# Mutating a nanobody against a pilus assembly protein

The target is a pilus assembly protein from Enterobacteriaceae.

Target sequence: MKRSIVLASLLFFISHTANANQDLCNTYKFKPLGEPDPEARKCLNFSELFSVRVIIDGVNFVPQVIGLFMTQTSTMKHGDEITSLTLQVLKNTDIYTVRFHTQHNDQNVNWEGRMQPGEDRTMNVDGHLVRILFVRQVRNK

Starting nanobody, numbered sequentially along its chain: QVQLVESGGGLVQAEGSLRLSCLVSGDDFGFYNLGWYRQAPGKQREFVARIYGLDNTDYADSVRGRFTISKDNSKKTLYLQMGSLQPEDTAVYYCRLRTQNIYWGQGTQVTVSS

In silico complex, binder last:
């Protein structure tokens, strides 16, 4: 009886400790893209890599190579006109969430949603024509 | 290569109307991010109207309710219908196409007399 109680306590403690970081990354409310989110750095995971291309109203952003929970920003400049795209891919169990934020002088577009690797989706985001290509990246040397 | 050519400018009396056209030519371009800008003498180029995405429109406050932007995808043409014109609308009007690059036309002069 005493030995069984100690084993149950150790298994509970080990199981509880092993789930702590996973529970954080699964339950954390990530801040809006474009805002600093230092807690998200704790969830960075490069075991899976993706190429994500976003096209918004005919503006074709260069595909971004991104890991899990990584925030990636790309910028286009034309004189003083700056356009940025910030991307993130989240994972909870087998479910992927793609998030993006664009910033262009007088407009911001924000979106997040579930996507499957290999998906090519065209959609309406607040009247914007958005296409996302979400593809697993084959590692290059 | 993408080219934009504006037309339809001219001299008009106050309270009059004009319709500007912008013919867009060239290879393979997205017709989803288009606008009109204007530049009066001695001033910086300013936004007038845009049509983007799924035909959403936006206007500068100074022209809202008087100007209407539209497009015809089959003719590759952008339009600006200008009504209730005032002398303050006098400027060179430029059309703009955005893709991963920004393309401008050469401009068309609009002059509104008292």
């Amino acid at each position: 009886m005493k030995r069984s109680i100690v084993l149950a306590s150790l298994l509970f403690f080990i199981s509880h400790t092993a789930n702590a970081n996973q529970d954080l990354c699964n339950t954390y409310k990530f801040k809006p893209l474009g805002e600093p989110d230092p807690e998200a750095r704790k969830c960075l995971n490069f075991s899976e890599l993706f190429s994500v291309r976003v096209i918004i109203d005919g503006v074709n952003f260069v595909p971004q190579v991104i890991g899990l929970f990584m925030t990636q920003t790309s910028t286009m400049k034309h004189g003083d006109e700056i356009t940025s795209l910030t991307l993130q891919v989240l994972k909870n169990t087998d479910i992927y969430t793609v998030r993006f934020h664009t910033q262009h002088n007088d407009q911001n577009v924000n979106w997040e949603g579930r996507m499957q690797p290999g998906e090519d989706r065209t959609m309406n985001v607040d009247g914007h024509l958005v296409r996302i290509l979400f593809v697993r990246q084959v590692r290059n040397k | 290569q993408v080219q934009l050519v504006e037309s339809g400018g001219g001299l008009v009396q106050a309270e009059g109307s004009l319709r500007l056209s912008c013919l867009v030519s060239g290879d393979d371009f997205g017709f989803y991010n288009l606008g009109w800008y204007r530049q009066a003498p001695g001033k910086q180029r300013e936004f007038v109207a845009r049509i983007y995405g799924l035909d959403n429109t936006d206007y500068a406050d100074s022209v809202r309710g008087r100007f209407t932007i539209s497009k015809d995808n089959s003719k590759k043409t952008l339009y600006l219908q200008m009504g209730s014109l005032q002398p303050e609308d006098t400027a060179v009007y430029y059309c703009r196409l955005r893709t991963q690059n920004i393309y401008w036309g050469q401009g068309t002069q609009v002059t509104v007399s008292s």

Every structure and change in binding here is computed rather than measured.

## CDR1, CDR2 and CDR3 around target D57 to N60

The first trial, N33A, is predicted to bind more weakly than the starting nanobody. N33 in CDR1 rests against target D57, and alanine may give up that contact, though the variant yields no reliable structure. The starting sequence remains the working design.

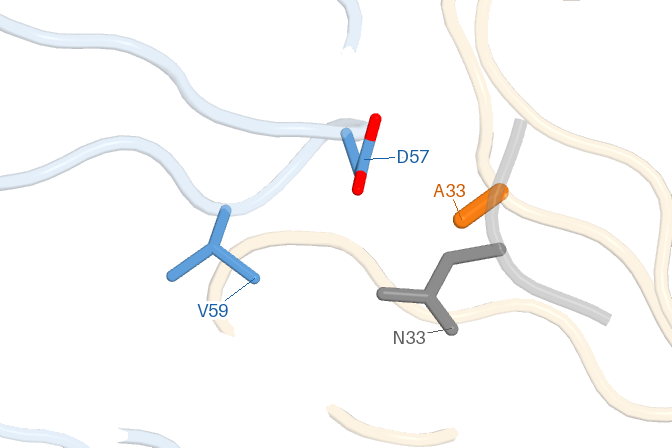
N33A near target D57 and V59, with the old side chain gray, the new one orange and target residues blue. Each close-up shows one of several predicted models, with close polar atoms joined by dashes; a bond that most other predictions lack is treated as absent in the text.

With T99S in CDR3, the nanobody is expected to bind worse. T99 only grazes target G58 and V59, and the variant cannot be placed with confidence, so the contacts do not explain the loss.

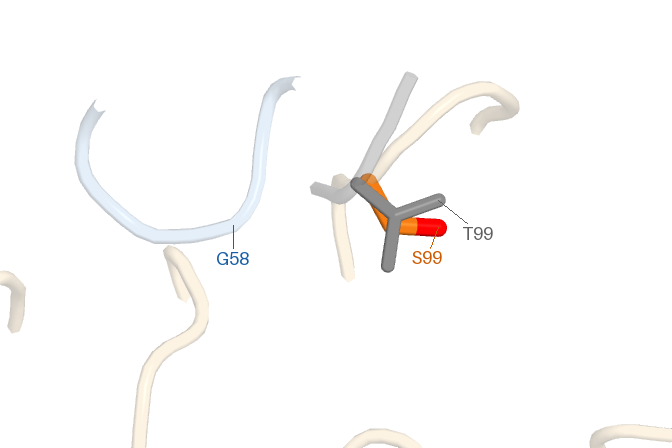
T99S beside target G58.

N33Q with G53I is a predicted impairment. Both original residues meet target D57, with G53 in CDR2 hydrogen bonding through its backbone. The variant's placement is uncertain, and neither mutation can be blamed alone.

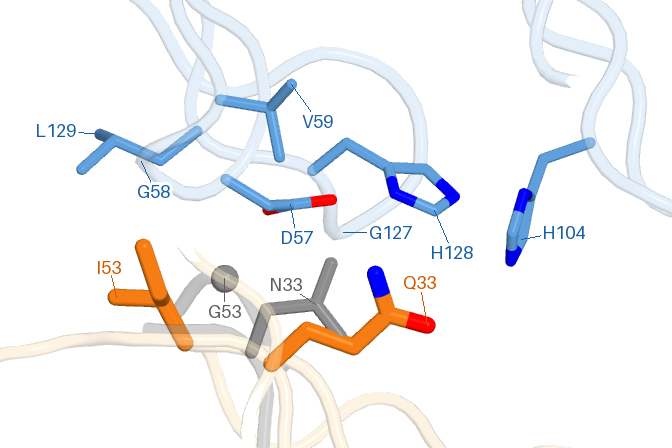
N33Q and G53I among target D57, G58, V59, H104 and H128.

Q100N is expected to raise affinity. The shorter CDR3 residue keeps its backbone hydrogen bond to target H78, and now also lies against target N60 and bonds to its backbone. Removing one methylene probably positions the amide better. Q100N joins the working design.

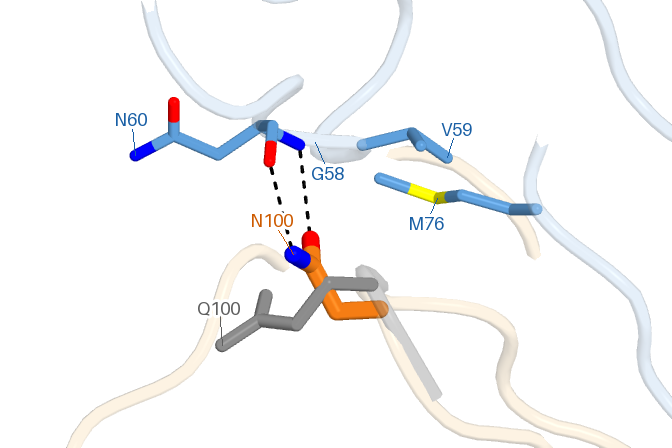
Q100N with target G58, V59, N60 and M76.

## CDR2 at target D126 and G127

The N56K variant is predicted to bind more tightly than the working design. Position 56 stays against target G127, but its hydrogen bond moves from that residue's backbone to the backbone of target D126. Lysine's reach and positive charge may suit this acidic spot. N56K is carried forward.

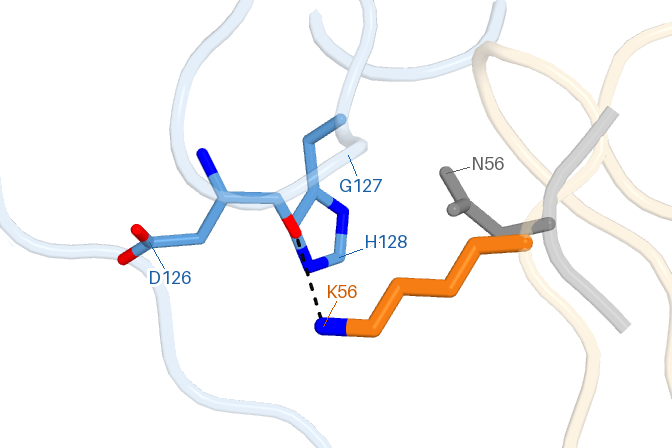
N56K beside target D126, G127 and H128.

## CDR3 near target V59 and E81

With T99S tried on this updated design, modelled binding is far worse. T99 still only brushes target G58 and V59, and no dependable structure emerges for serine, leaving the cause unclear.

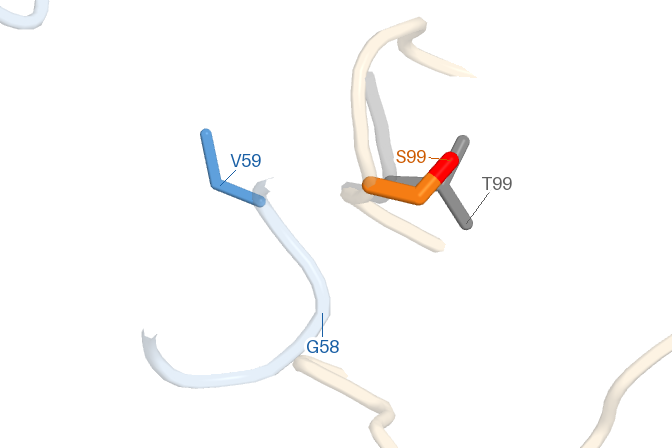
T99S near target G58 and V59.

R98L is a large predicted impairment. R98 touches target V59, forms a salt bridge with target E81 and hydrogen bonds to target T83. Leucine offers only nonpolar contact, with target V59 and H78. Binder Y37 and R50 pick up target E81, while binder K56 loses its bond to target D126 and meets target H128. The new contacts apparently cannot replace the lost ones here, and R98 stays.

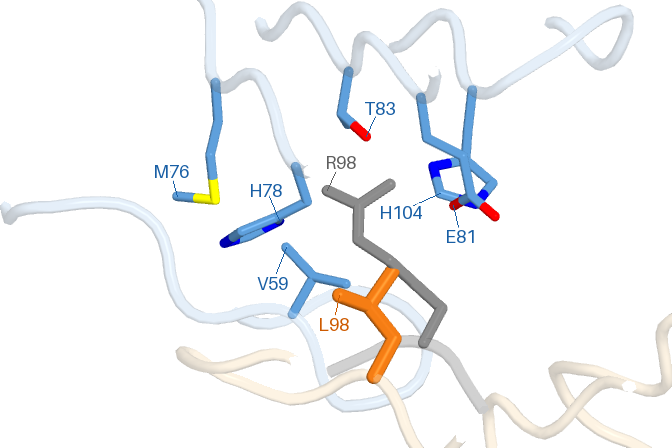
R98L among target V59, H78, E81, T83 and H104.

## CDR2 and CDR3 around target G127 and H104

L54G is expected to increase affinity. Leucine lies against target N124 and L129. Glycine gives up that packing, keeps the main-chain hydrogen bond with target G127 and adds one to target N124.

CDR1 shifts too: F31 and N33 form backbone-to-backbone bonds with target G58 and D57, respectively, and F31 meets target L129. Binder Y32 leaves target D57 and L129, and binder K56 loses its bond to the target D126 backbone. Removing the side chain may let both loops settle more favorably. L54G enters the working design.

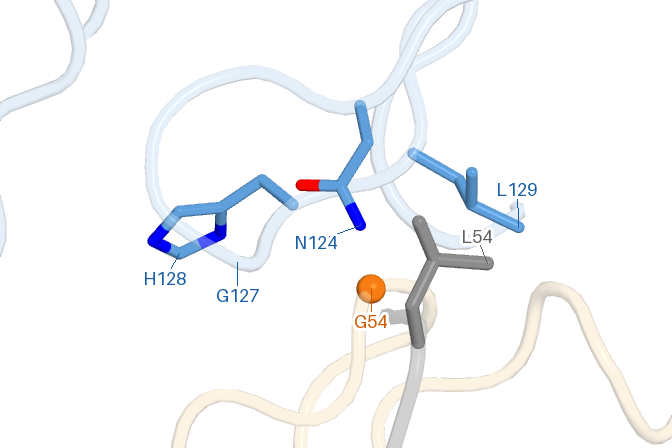
L54G with target N124, G127, H128 and L129.

The variant combining D55G and R98L is predicted to bind more tightly. Position 55 keeps its backbone bond with target G127. R98, which by now hydrogen bonds to target T83 and H104, gives way to a leucine resting on target H78 and H104. Binder Y37 gains a hydrogen bond to target E81, and binder R50 forms a salt bridge there and touches target H104. Binder K56 loses a salt bridge with target D126.

Arginine may be easier to replace once it no longer pairs with target E81, but this trial cannot separate the two mutations. Both are kept.

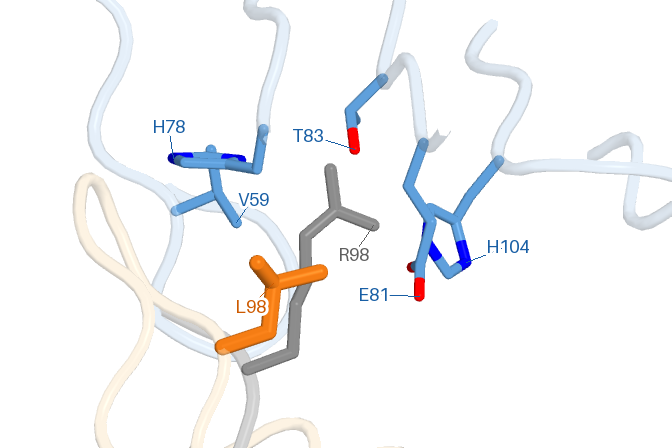
R98L surrounded by target V59, H78, E81, T83 and H104.

With G54T in place, the nanobody is expected to bind much worse. Threonine touches target N124, G127, H128 and L129, but the backbone bonds of G54 give way to a bond to the target G127 backbone alone. Binder Y37 and R50 also lose target E81, suggesting that the added bulk displaces the nanobody.

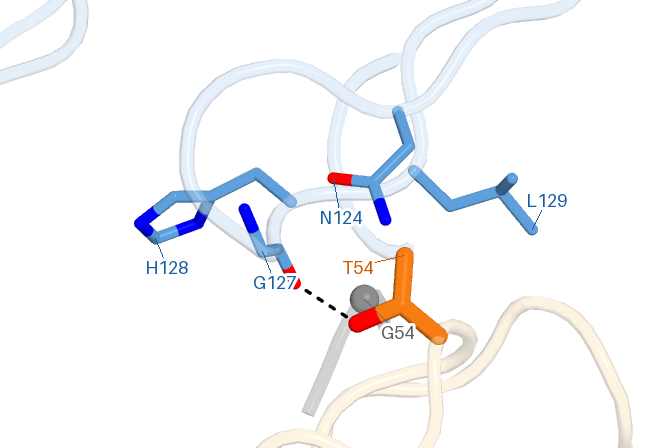
G54T against target N124, G127, H128 and L129.

Y52T is a computed setback. Tyrosine spans target D57, H104, Q107 and H128 and hydrogen bonds to H104. Of these, threonine reaches only H128, though it adds a bond to the target G127 backbone. Binder K56 regains its salt bridge, but binder R50 loses target E81 and H104, and binder G55 loses its backbone bond. The broad ring probably supports this whole patch, and Y52 stays.

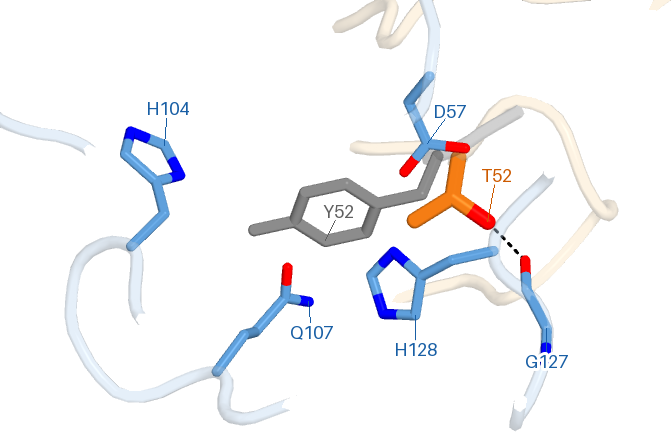
Y52T among target D57, H104, Q107, G127 and H128.

## CDR3 near target H78

N101Y is expected to leave affinity about the same. Both residues merely skim target H78, so the ring seems to find little to grip. The working design keeps N101.

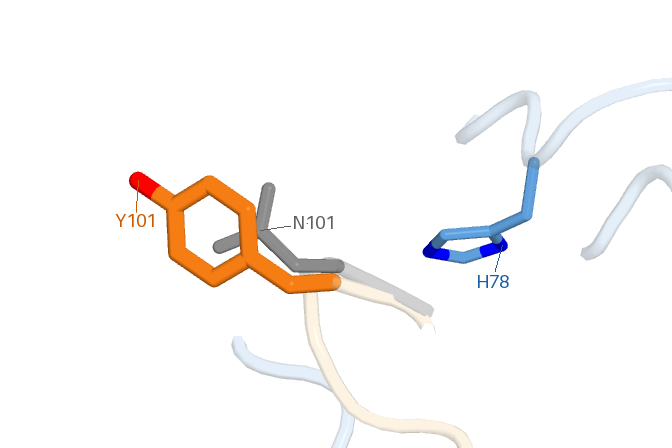
N101Y near target H78.

The T99S variant is now predicted to bind about as well as the working design. Serine keeps the backbone bond to target H78 and loses contact with target G58, which binder Y32 picks up. The cost of removing threonine's methyl group appears to depend on the surrounding sequence. T99 is retained.

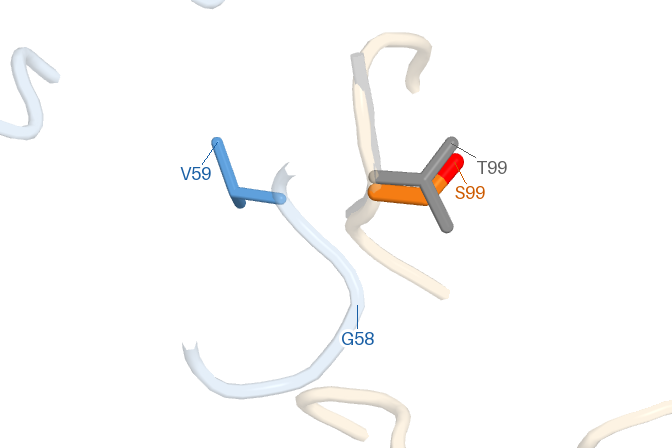
T99S alongside target G58 and V59.

## CDR1 and CDR2 near target H128 and L129

With G30I in CDR1, modelled binding is essentially unchanged. Isoleucine leans on target L129, which glycine scarcely reaches, but this extra hydrophobic contact brings no clear benefit and is not adopted.

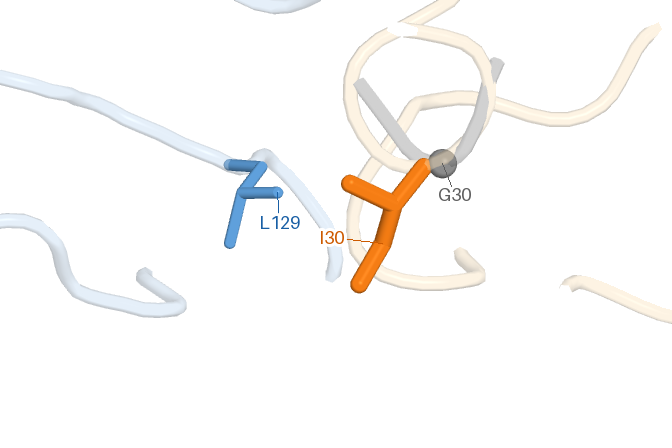
G30I beside target L129.

F31Y with G53Y is a severe predicted impairment. F31 nestles against target T122 and L129 and shares a backbone bond with target G58, while the G53 backbone bonds to target D57. Either larger residue might crowd the interface, but there is no trustworthy structure of the variant to check. Neither is kept.

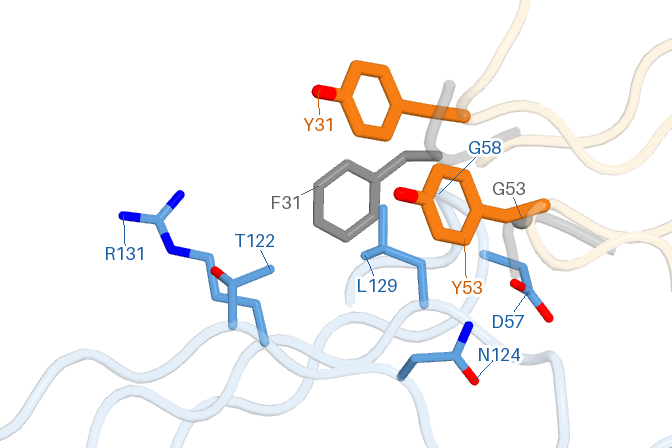
F31Y and G53Y with target D57, G58, T122, N124 and L129.

G54N is expected to lower affinity sharply. Asparagine hydrogen bonds to target Q107 and H128 in place of glycine's backbone bonds to target N124 and G127. Binder Y52 gains a bond to target N105, but binder F31 and N33 lose their backbone pairing, and F31 leaves target T122. As with leucine and threonine, a side chain here seems to disturb the fit elsewhere. G54 stays.

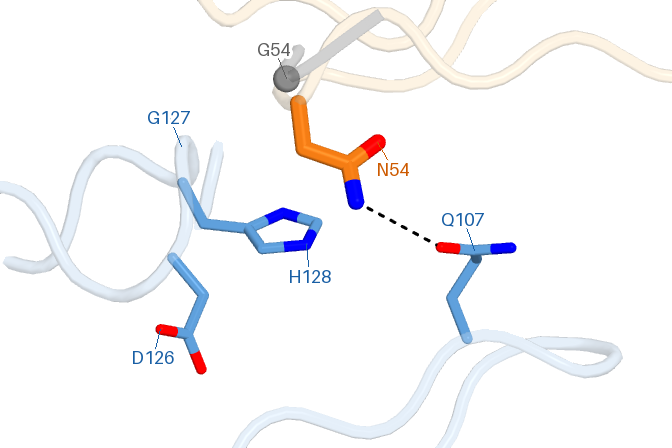
G54N near target Q107, D126, G127 and H128, with the old binder overlaid on the new pose.

## The whole interface

The best design carries L54G, D55G, N56K, R98L and Q100N. It is predicted to bind far better than the starting nanobody, with a confidently modelled interface.

Final sequence: QVQLVESGGGLVQAEGSLRLSCLVSGDDFGFYNLGWYRQAPGKQREFVARIYGGGKTDYADSVRGRFTISKDNSKKTLYLQMGSLQPEDTAVYYCRLLTNNIYWGQGTQVTVSS

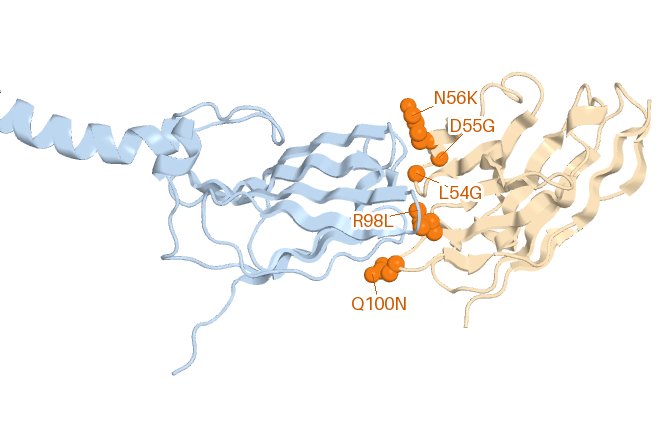
The final complex, with the target pale blue, the binder pale orange and side chains that differ from the start as orange spheres.

The predictions favor a binder that brings its backbone close to two target loops. Binder F31, N33 and G53 hydrogen bond with target D57 and G58, while binder G54, G55 and K56 pair with target G127. Glycine is the best residue tried at 54, and lysine is preferred to asparagine at 56.

Around these bonds, the favored design places aromatic rings at 31, against target T122 and L129, and at 52, against target H104 and H128. Hydrophobic L98 and I102 cover target H78, and a short amide at 100 reaches target N60. Target E81 takes a hydrogen bond from binder Y37 and salt bridges from binder R50 and R96.

The predictions argue against adding a side chain at 54 or shrinking N33 or Y52. Both variants with bulk at 53 also fare worse, though each carries a second mutation. R98L and T99S depend on context, and larger residues at 30 and 101 bring no expected gain.